The target is Outer membrane protein assembly factor BamE domain-containing protein, from Verrucomicrobiota.

Target sequence: MMKAGRLQCVWLALGALLFSCTGERLTPANVDQVTEGMSKKQVESILGPPTSVETKDFMLLKRTTYVYRQSNGTVTVLFKDDKVAAKSSTLPPK

Starting antibody Fv, numbered sequentially along each chain: VH: QVQLQESGPGLVKPSETLSLTCTVSGGSIDDDRLAWTWIRQSPGKGLEWIGHIQANGRTFYNPSLKSRLTISIDTSKTQFSLKLSSVTAADTAIYYCVRIDPRLDKDIWGQGTMVTVSS VL: DIQMTQSPSSLSASVGDRVTITCQASQDIGFEFNWYQQKPGKAPKLLIYDAVSLQTGVPSRFSGSGSGTDFTFTISSLQPEDIATYFCQHDAESPSAFGGGTKVEIK

This is the structural model for those sequences.
């Protein structure tokens, strides 16, 4: 099972440390870089593609939530009108 | 500064139609990204969302009221309205009109108007 | 439809006490959740939007936390002017809904 992404990525031999693992970008430091007003593309460049996407448009304002699920926690990022409006994380601190 | 004021009869007989108007001053109501909303409050049900209308005429109604409910908007008069037919004592409440701007996370409430359904 | 279960229905506390009110949504609503304050004879006033964000002009003793289904409202140090009824509300989908309210009093 992938744990914090870091341990599973480094089990490979020393000469293969150039590998980039799925979920490696979902770190507390990278979550801290996500700030209000960022676009979806900016968030994806920092955190990678989300595990799932939920969209609501109850009042014509498009509201989208990116959900990033890992075994050690979940990160959610709320977008209003395609801009970051809020975030929540249960990832353990580094 | 935008202000909302409810108006209409304070007493309505059972089985008749409750009719309220919200007059908006200090701004226009032709922005399609605002929700022009009715909310009521009663001792039995607390705060209850009735529905809203957008400037383009799109409506969203609480399913519990939808069969009796019409919300309308008149952008030329800067007003929106509520009609609730076949009223009973359960419709006795304070009725609020509310402008919701989800882009700014703001709302503007009217002062509320008491409507009593009684013989 | 999404139901909001708010507790307690009333509470009594002393000036300076920490006050906590909770709401549960019947389904995951993310951050589409607000807290309102209502004083007698007045319309409700929005205090907290997006579950966690403090509205402009609202004192910093008020806070909100949670996302998904479980939400908490806290007054860190109760003041006499905080006597009111507090309501949670979701706006995740039609119909929007409010919790049953929590009446806060000074004992």
């Amino acid at each position: 099972m992938m744990k914090a992404g870091r341990l599973q990525c480094v089990w490979l031999a020393l000469g293969a440390l150039l590998f980039s693992c799925t979920g490696e970008r979902l770190t507390p430091a990278n979550v801290d870089q996500v700030t209000e007003g960022m676009s979806k593309k900016q968030v994806e460049s920092i955190l990678g593609p989300p595990t799932s996407v939920e969209t609501k448009d109850f009042m014509l304002l498009k509201r989208t939530t990116y959900v990033y699920r890992q075994s050690n926690g979940t990160v959610t990022v709320l977008f209003k009108d395609d801009k970051v409006a809020a975030k929540s994380s249960t990832l353990p601190p580094k | 500064q935008v202000q909302l004021q409810e108006s209409g009869p304070g007493l309505v007989k059972p089985s008749e139609t409750l009719s309220l108007t919200c007059t908006v001053s200090g701004g226009s109501i032709d922005d399609d990204r605002l929700a022009w909303t009715w909310i009521r409050q009663s001792p039995g049900k607390g705060l209850e969302w009735i529905g809203h209308i957008q400037a383009n005429g799109r409506t969203f109604y609480n399913p519990s009221l939808k069969s009796r409910l019409t919300i309308s908007i008149d952008t030329s008069k800067t007003q929106f309205s509520l009609k609730l037919s076949s009223v009973t004592a359960a419709d006795t409440a304070i009725y609020y009109c509310v402008r919701i701007d989800p882009r700014l996370d703001k709302d503007i409430w009217g002062q509320g108007t008491m409507v009593t359904v009684s013989s | 439809d999404i139901q909001m279960t708010q507790s307690p229905s009333s509470l009594s506390a002393s000036v300076g006490d920490r006050v906590t009110i909770t709401c549960q949504a019947s389904q995951d609503i993310g951050f589409e959740f607000n807290w309102y304050q209502q004083k007698p004879g007045k319309a409700p006033k929005l205090l907290i939007y997006d579950a966690v964000s403090l509205q402009t002009g609202v004192p910093s003793r008020f806070s909100g936390s949670g996302s998904g289904t479980d939400f908490t409202f806290t007054i860190s140090s109760l003041q006499p002017e905080d006597i009111a009824t507090y309501f949670c509300q979701h706006d995740a989908e039609s119909p929007s809904a409010f919790g049953g309210g929590t009446k806060v009093e000074i004992k």

Nothing here is measured: every structure and outcome is a computed prediction.

Round 1. Swap in VH Q54F + VH R58K + VL D91L and the design ends up a stronger predicted binder, becoming the parent. The starting antibody cannot be placed reliably on the target. Now VH F54 rests against target M59 and L60, while VH K58 grazes target L60 and VL L91 grazes target F58. Nonpolar side chains plausibly suit this hydrophobic stretch, though no single change can take the credit.

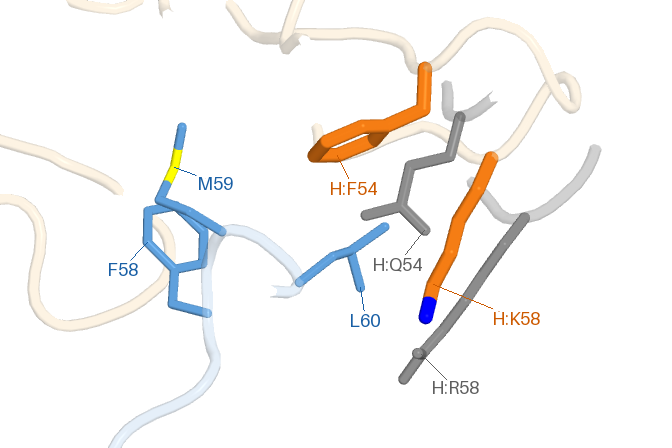
VH Q54F + VH R58K beside target F58, M59 and L60, with old side chains gray, new ones orange and target residues blue. Dashes in these pictures mark polar contacts in a single prediction; the text goes by what most predictions agree on, which may be fewer bonds.

Round 2. VL L91F: essentially no change in predicted binding. Where leucine only brushes target F58, phenylalanine lies against both F58 and R63, and VH F60 gains contact with target L60. Extra contact need not bring improvement, and the parent keeps leucine.

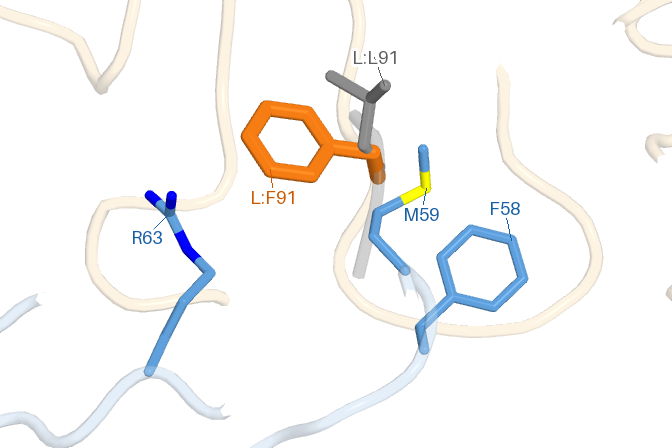
VL L91F near target F58, M59 and R63.

Round 3. With VH F54R + VH I100V + VL F31R in place, the design is expected to bind far worse, and its placement becomes uncertain. In the parent, both VH residues touch target M59, and VL F31 covers target strand residues T65, T76, L78 and A86 through S88. Charged arginines probably suit these sites poorly, but the changes are not separated. The parent stays.

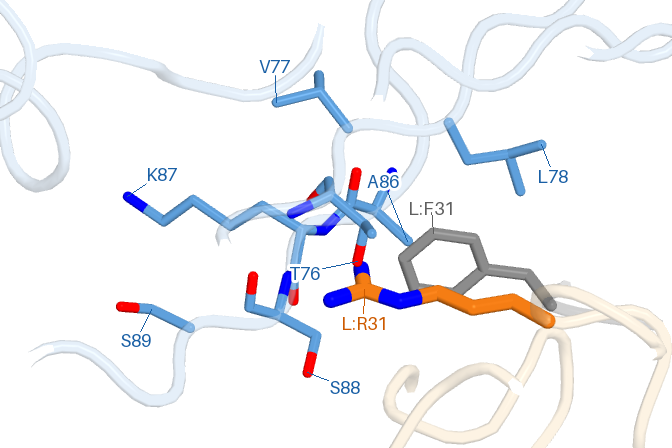
VL F31R, overlaid on the parent's pose, near target T76, L78, A86 and K87.

Round 4. In this model, VH F54W + VL D50E + VL V52Y appears to leave the design worse at binding, with no dependable placement. The parent's VL D50 forms salt bridges with target R63 and K80, and VL V52 skims target A86 and K87. Every replacement is larger, so crowding is one possible cause. None is kept.

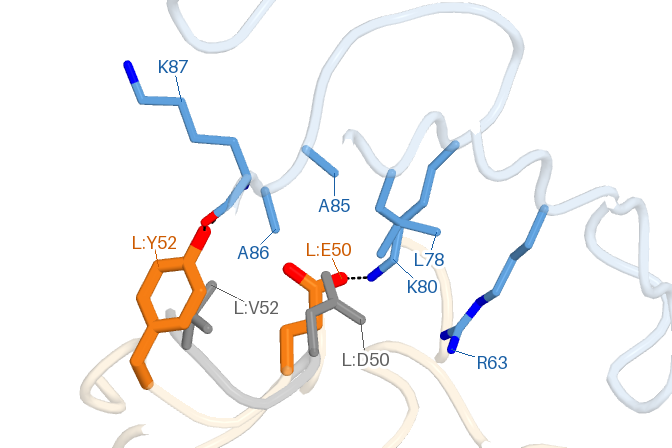
VL D50E + VL V52Y near target R63, K80, A86 and K87.

Round 5. Swap in VL S94R and the design is predicted to bind much like the parent, which stays. Arginine leans on target F58, which serine hardly reaches. However, VH H52 and VH F60 lose that residue and VH P102 loses target L61, so gains and losses may cancel.

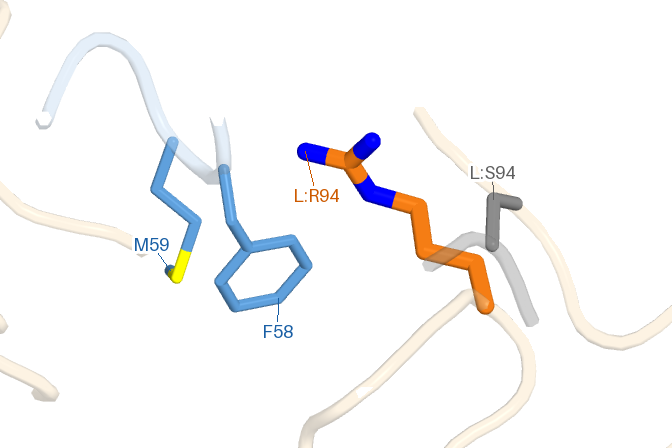
VL S94R beside target F58 and M59.

Round 6. VL A92D: a better predicted binder, and the new parent. Alanine lightly touches target K56 and F58, while aspartate brushes only K56. VL L91 settles against target F58 as VH H52 and VH F60 leave it, and VL E32 loses contact with target K56. A negative charge near lysine may help, but no salt bridge appears to confirm it.

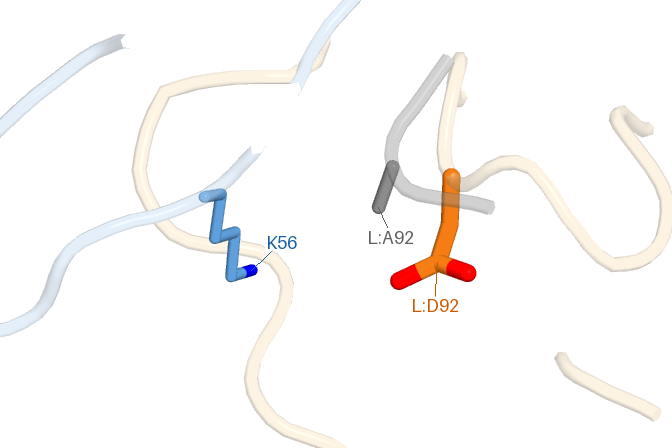
VL A92D beside target K56.

Round 7. With VL D28K + VL F31K + VL S53D in place, modelled binding is far worse, and the antibody has no reliable position. In the parent, VL D28 sits near the like-charged target E54, and VL S53 grazes target A85 and A86. Any relief of repulsion may be outweighed by putting lysine at VL 31, beside target L78 and K87, though that change is not isolated. All three are discarded.

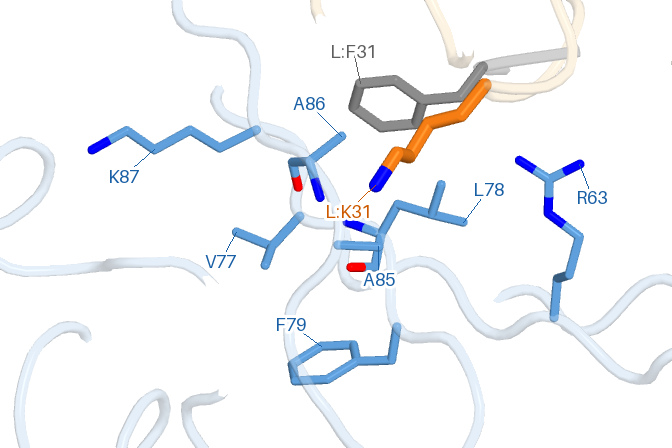
VL F31K, overlaid on the parent's pose, near target L78, A86 and K87.

Round 8. In this model, VL F31Y appears to weaken binding, so the parent stands. Tyrosine keeps the ring's contacts with target T76, L78, A86, K87 and S88, and adds hydrogen bonds to T76 and the backbones of T76 and S88. Those bonds may not repay the cost of stripping water from the hydroxyl and fitting it in.

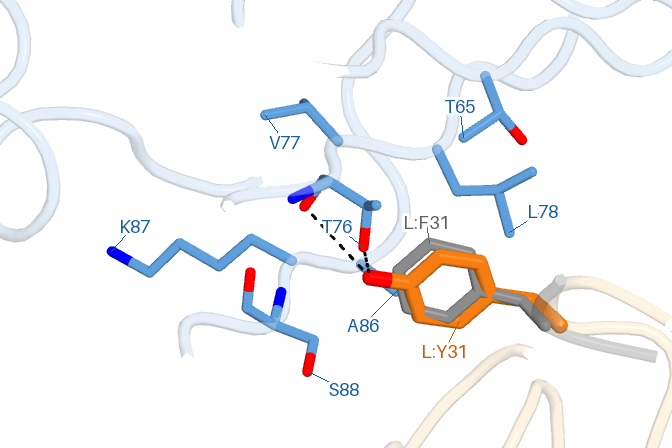
VL F31Y among target T76, L78, A86, K87 and S88.

Round 9. Swap in VH F54M + VL F31Y + VL L91P and the design ends up a weaker predicted binder. VH M54 still meets target M59 and L60, and VL P91 still meets target F58. VL Y31 hydrogen-bonds to target S88 but loses the contacts with L78, A86 and K87. Tyrosine is a suspect, given round 8, though the others may contribute. The parent is retained.

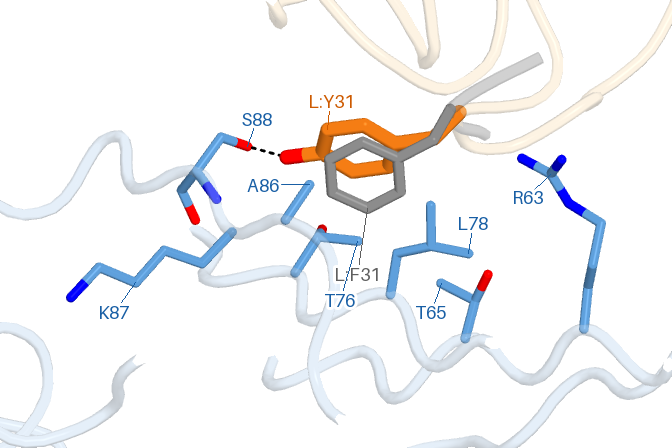
VL F31Y in the combined variant, near target T76, L78 and S88.

Round 10. VL F31I: a better binder by prediction, and it is carried forward. Isoleucine gives up target S88 but holds T76, L78, A86 and K87. Elsewhere, VH K58 meets target L60, and VH R103 gains a hydrogen bond to the target L60 backbone and a salt bridge with target D81. A smaller hydrophobic residue may let the whole antibody seat better.

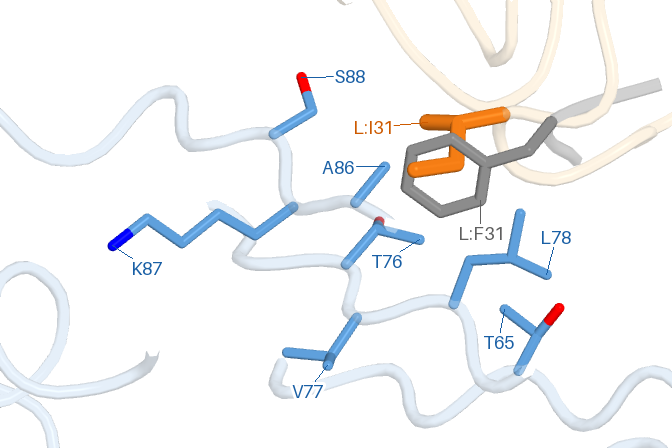
VL F31I among target T76, L78, A86, K87 and S88.

Round 11. With VH F54L in place, the design is expected to bind worse. Leucine keeps target L60 but loses M59, as do VH A35 and VH P102. New contacts elsewhere, with target K56, F58 and L61, apparently do not compensate. The broader ring seems better able to span both loop residues, and the parent keeps it.

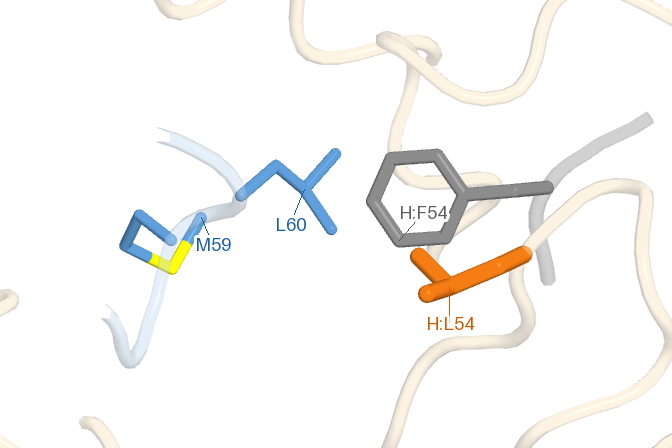
VH F54L beside target M59 and L60.

Round 12. In this model, VH F54I + VL D50P + VL E93Q appears to leave the design far worse at binding. Like leucine, VH I54 misses target M59. VL P50 loses the salt bridge to target K80 and only skims L78 and A86, while VL 93 stays peripheral. The first two losses plausibly compound, and the parent is unchanged.

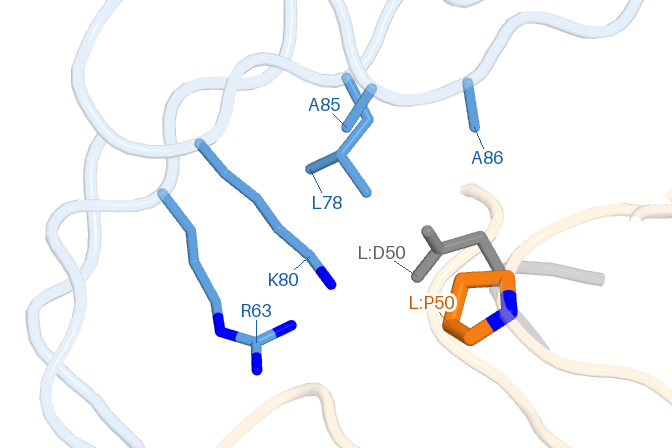
VL D50P near target L78, K80, A85 and A86.

Round 13. Swap in VL D50F and predicted binding ends up weaker. The ring touches target R63, L78, K80, A85 and A86, but cannot replace aspartate's salt bridge with K80. VH R103 also loses its bonds to target L60 and D81. This basic site seems to value charge pairing over added surface, and aspartate stays.

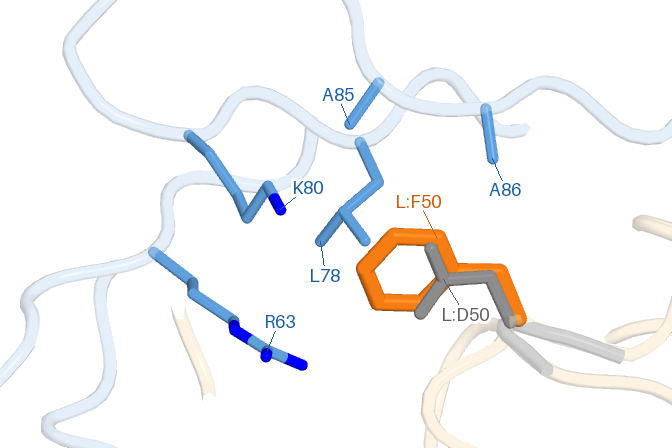
VL D50F among target R63, L78, K80, A85 and A86.

Round 14. VL I31L: a far better predicted binder, which becomes the parent. Leucine touches the same target residues as isoleucine: T76, L78, A86 and K87. Meanwhile VL E32 regains target K56, and VL E93 hydrogen-bonds to the target M59 backbone. Moving the side chain's branch away from the backbone may ease the fit, though the contacts do not fully explain so large a gain.

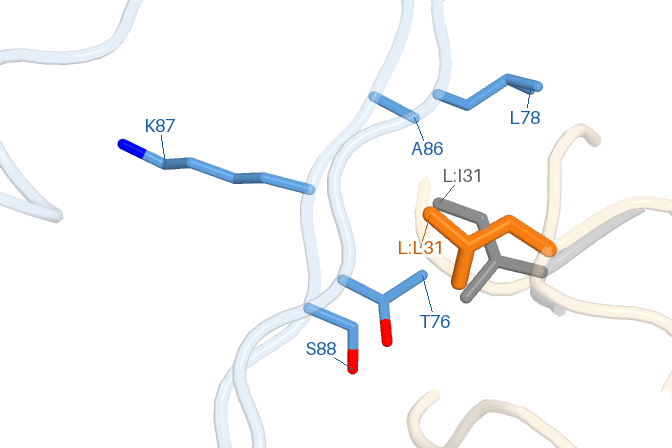
VL I31L among target T76, L78, A86 and K87.

Round 15. With VH L104E + VH D105N + VL G30L in place, the design is predicted to bind far worse, and the parent stands. VH 104 makes no lasting target contact in either form. VH N105 trades a salt bridge with target K80 for a hydrogen bond. VL L30 presses on target E54 and T65, where glycine only grazes T65. Lost charge pairing or an altered loop shape could be responsible.

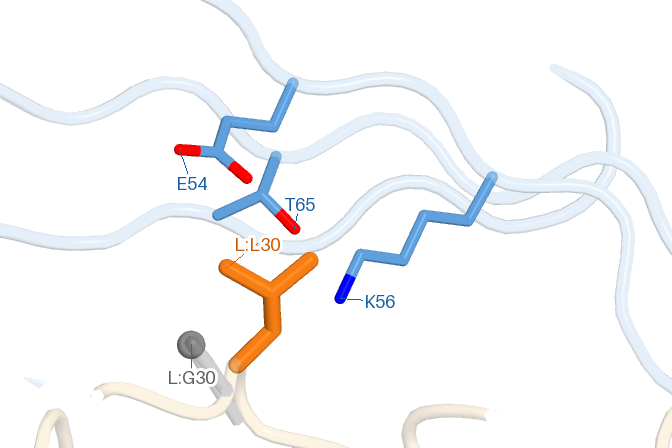
VL G30L near target E54, K56 and T65.

The best design comes from round 14 and is predicted to bind far better than the start. It carries VH Q54F + VH R58K + VL F31L + VL D91L + VL A92D.

Final sequence: VH: QVQLQESGPGLVKPSETLSLTCTVSGGSIDDDRLAWTWIRQSPGKGLEWIGHIFANGKTFYNPSLKSRLTISIDTSKTQFSLKLSSVTAADTAIYYCVRIDPRLDKDIWGQGTMVTVSS VL: DIQMTQSPSSLSASVGDRVTITCQASQDIGLEFNWYQQKPGKAPKLLIYDAVSLQTGVPSRFSGSGSGTDFTFTISSLQPEDIATYFCQHLDESPSAFGGGTKVEIK

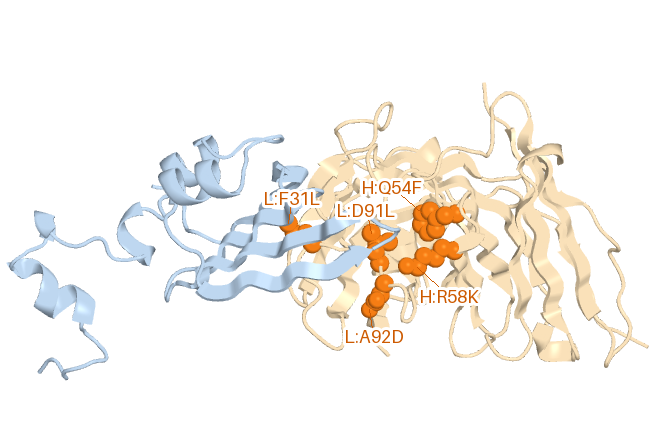
The final complex, with the target pale blue, the binder pale orange and side chains that differ from the start as orange spheres.

The predictions favor a binder that covers two hydrophobic areas. On target F58, M59 and L60, phenylalanine at VH 54 spans the latter two residues, supported by VH A35, H52, K58, F60, I100 and P102, while VL L91 meets target F58. On the strands around target L78 and A86, VL 31 does best with an aliphatic side chain: leucine leads isoleucine, then phenylalanine, then tyrosine.

Around these areas, the predictions favor complementary charges. VL D50 and VH D105 pair with target K80, VL E32 with target R63, VL D28 with target R69, and VH R103 with target D81. Aspartate is also preferred to alanine at VL 92, near target K56.

The predictions argue against smaller aliphatic residues at VH 54, removing the acid at VL 50, and a hydroxyl at VL 31. Positive charge at VL 31 and loss of the acid at VH 105 also look unfavorable, though both appear only alongside other changes.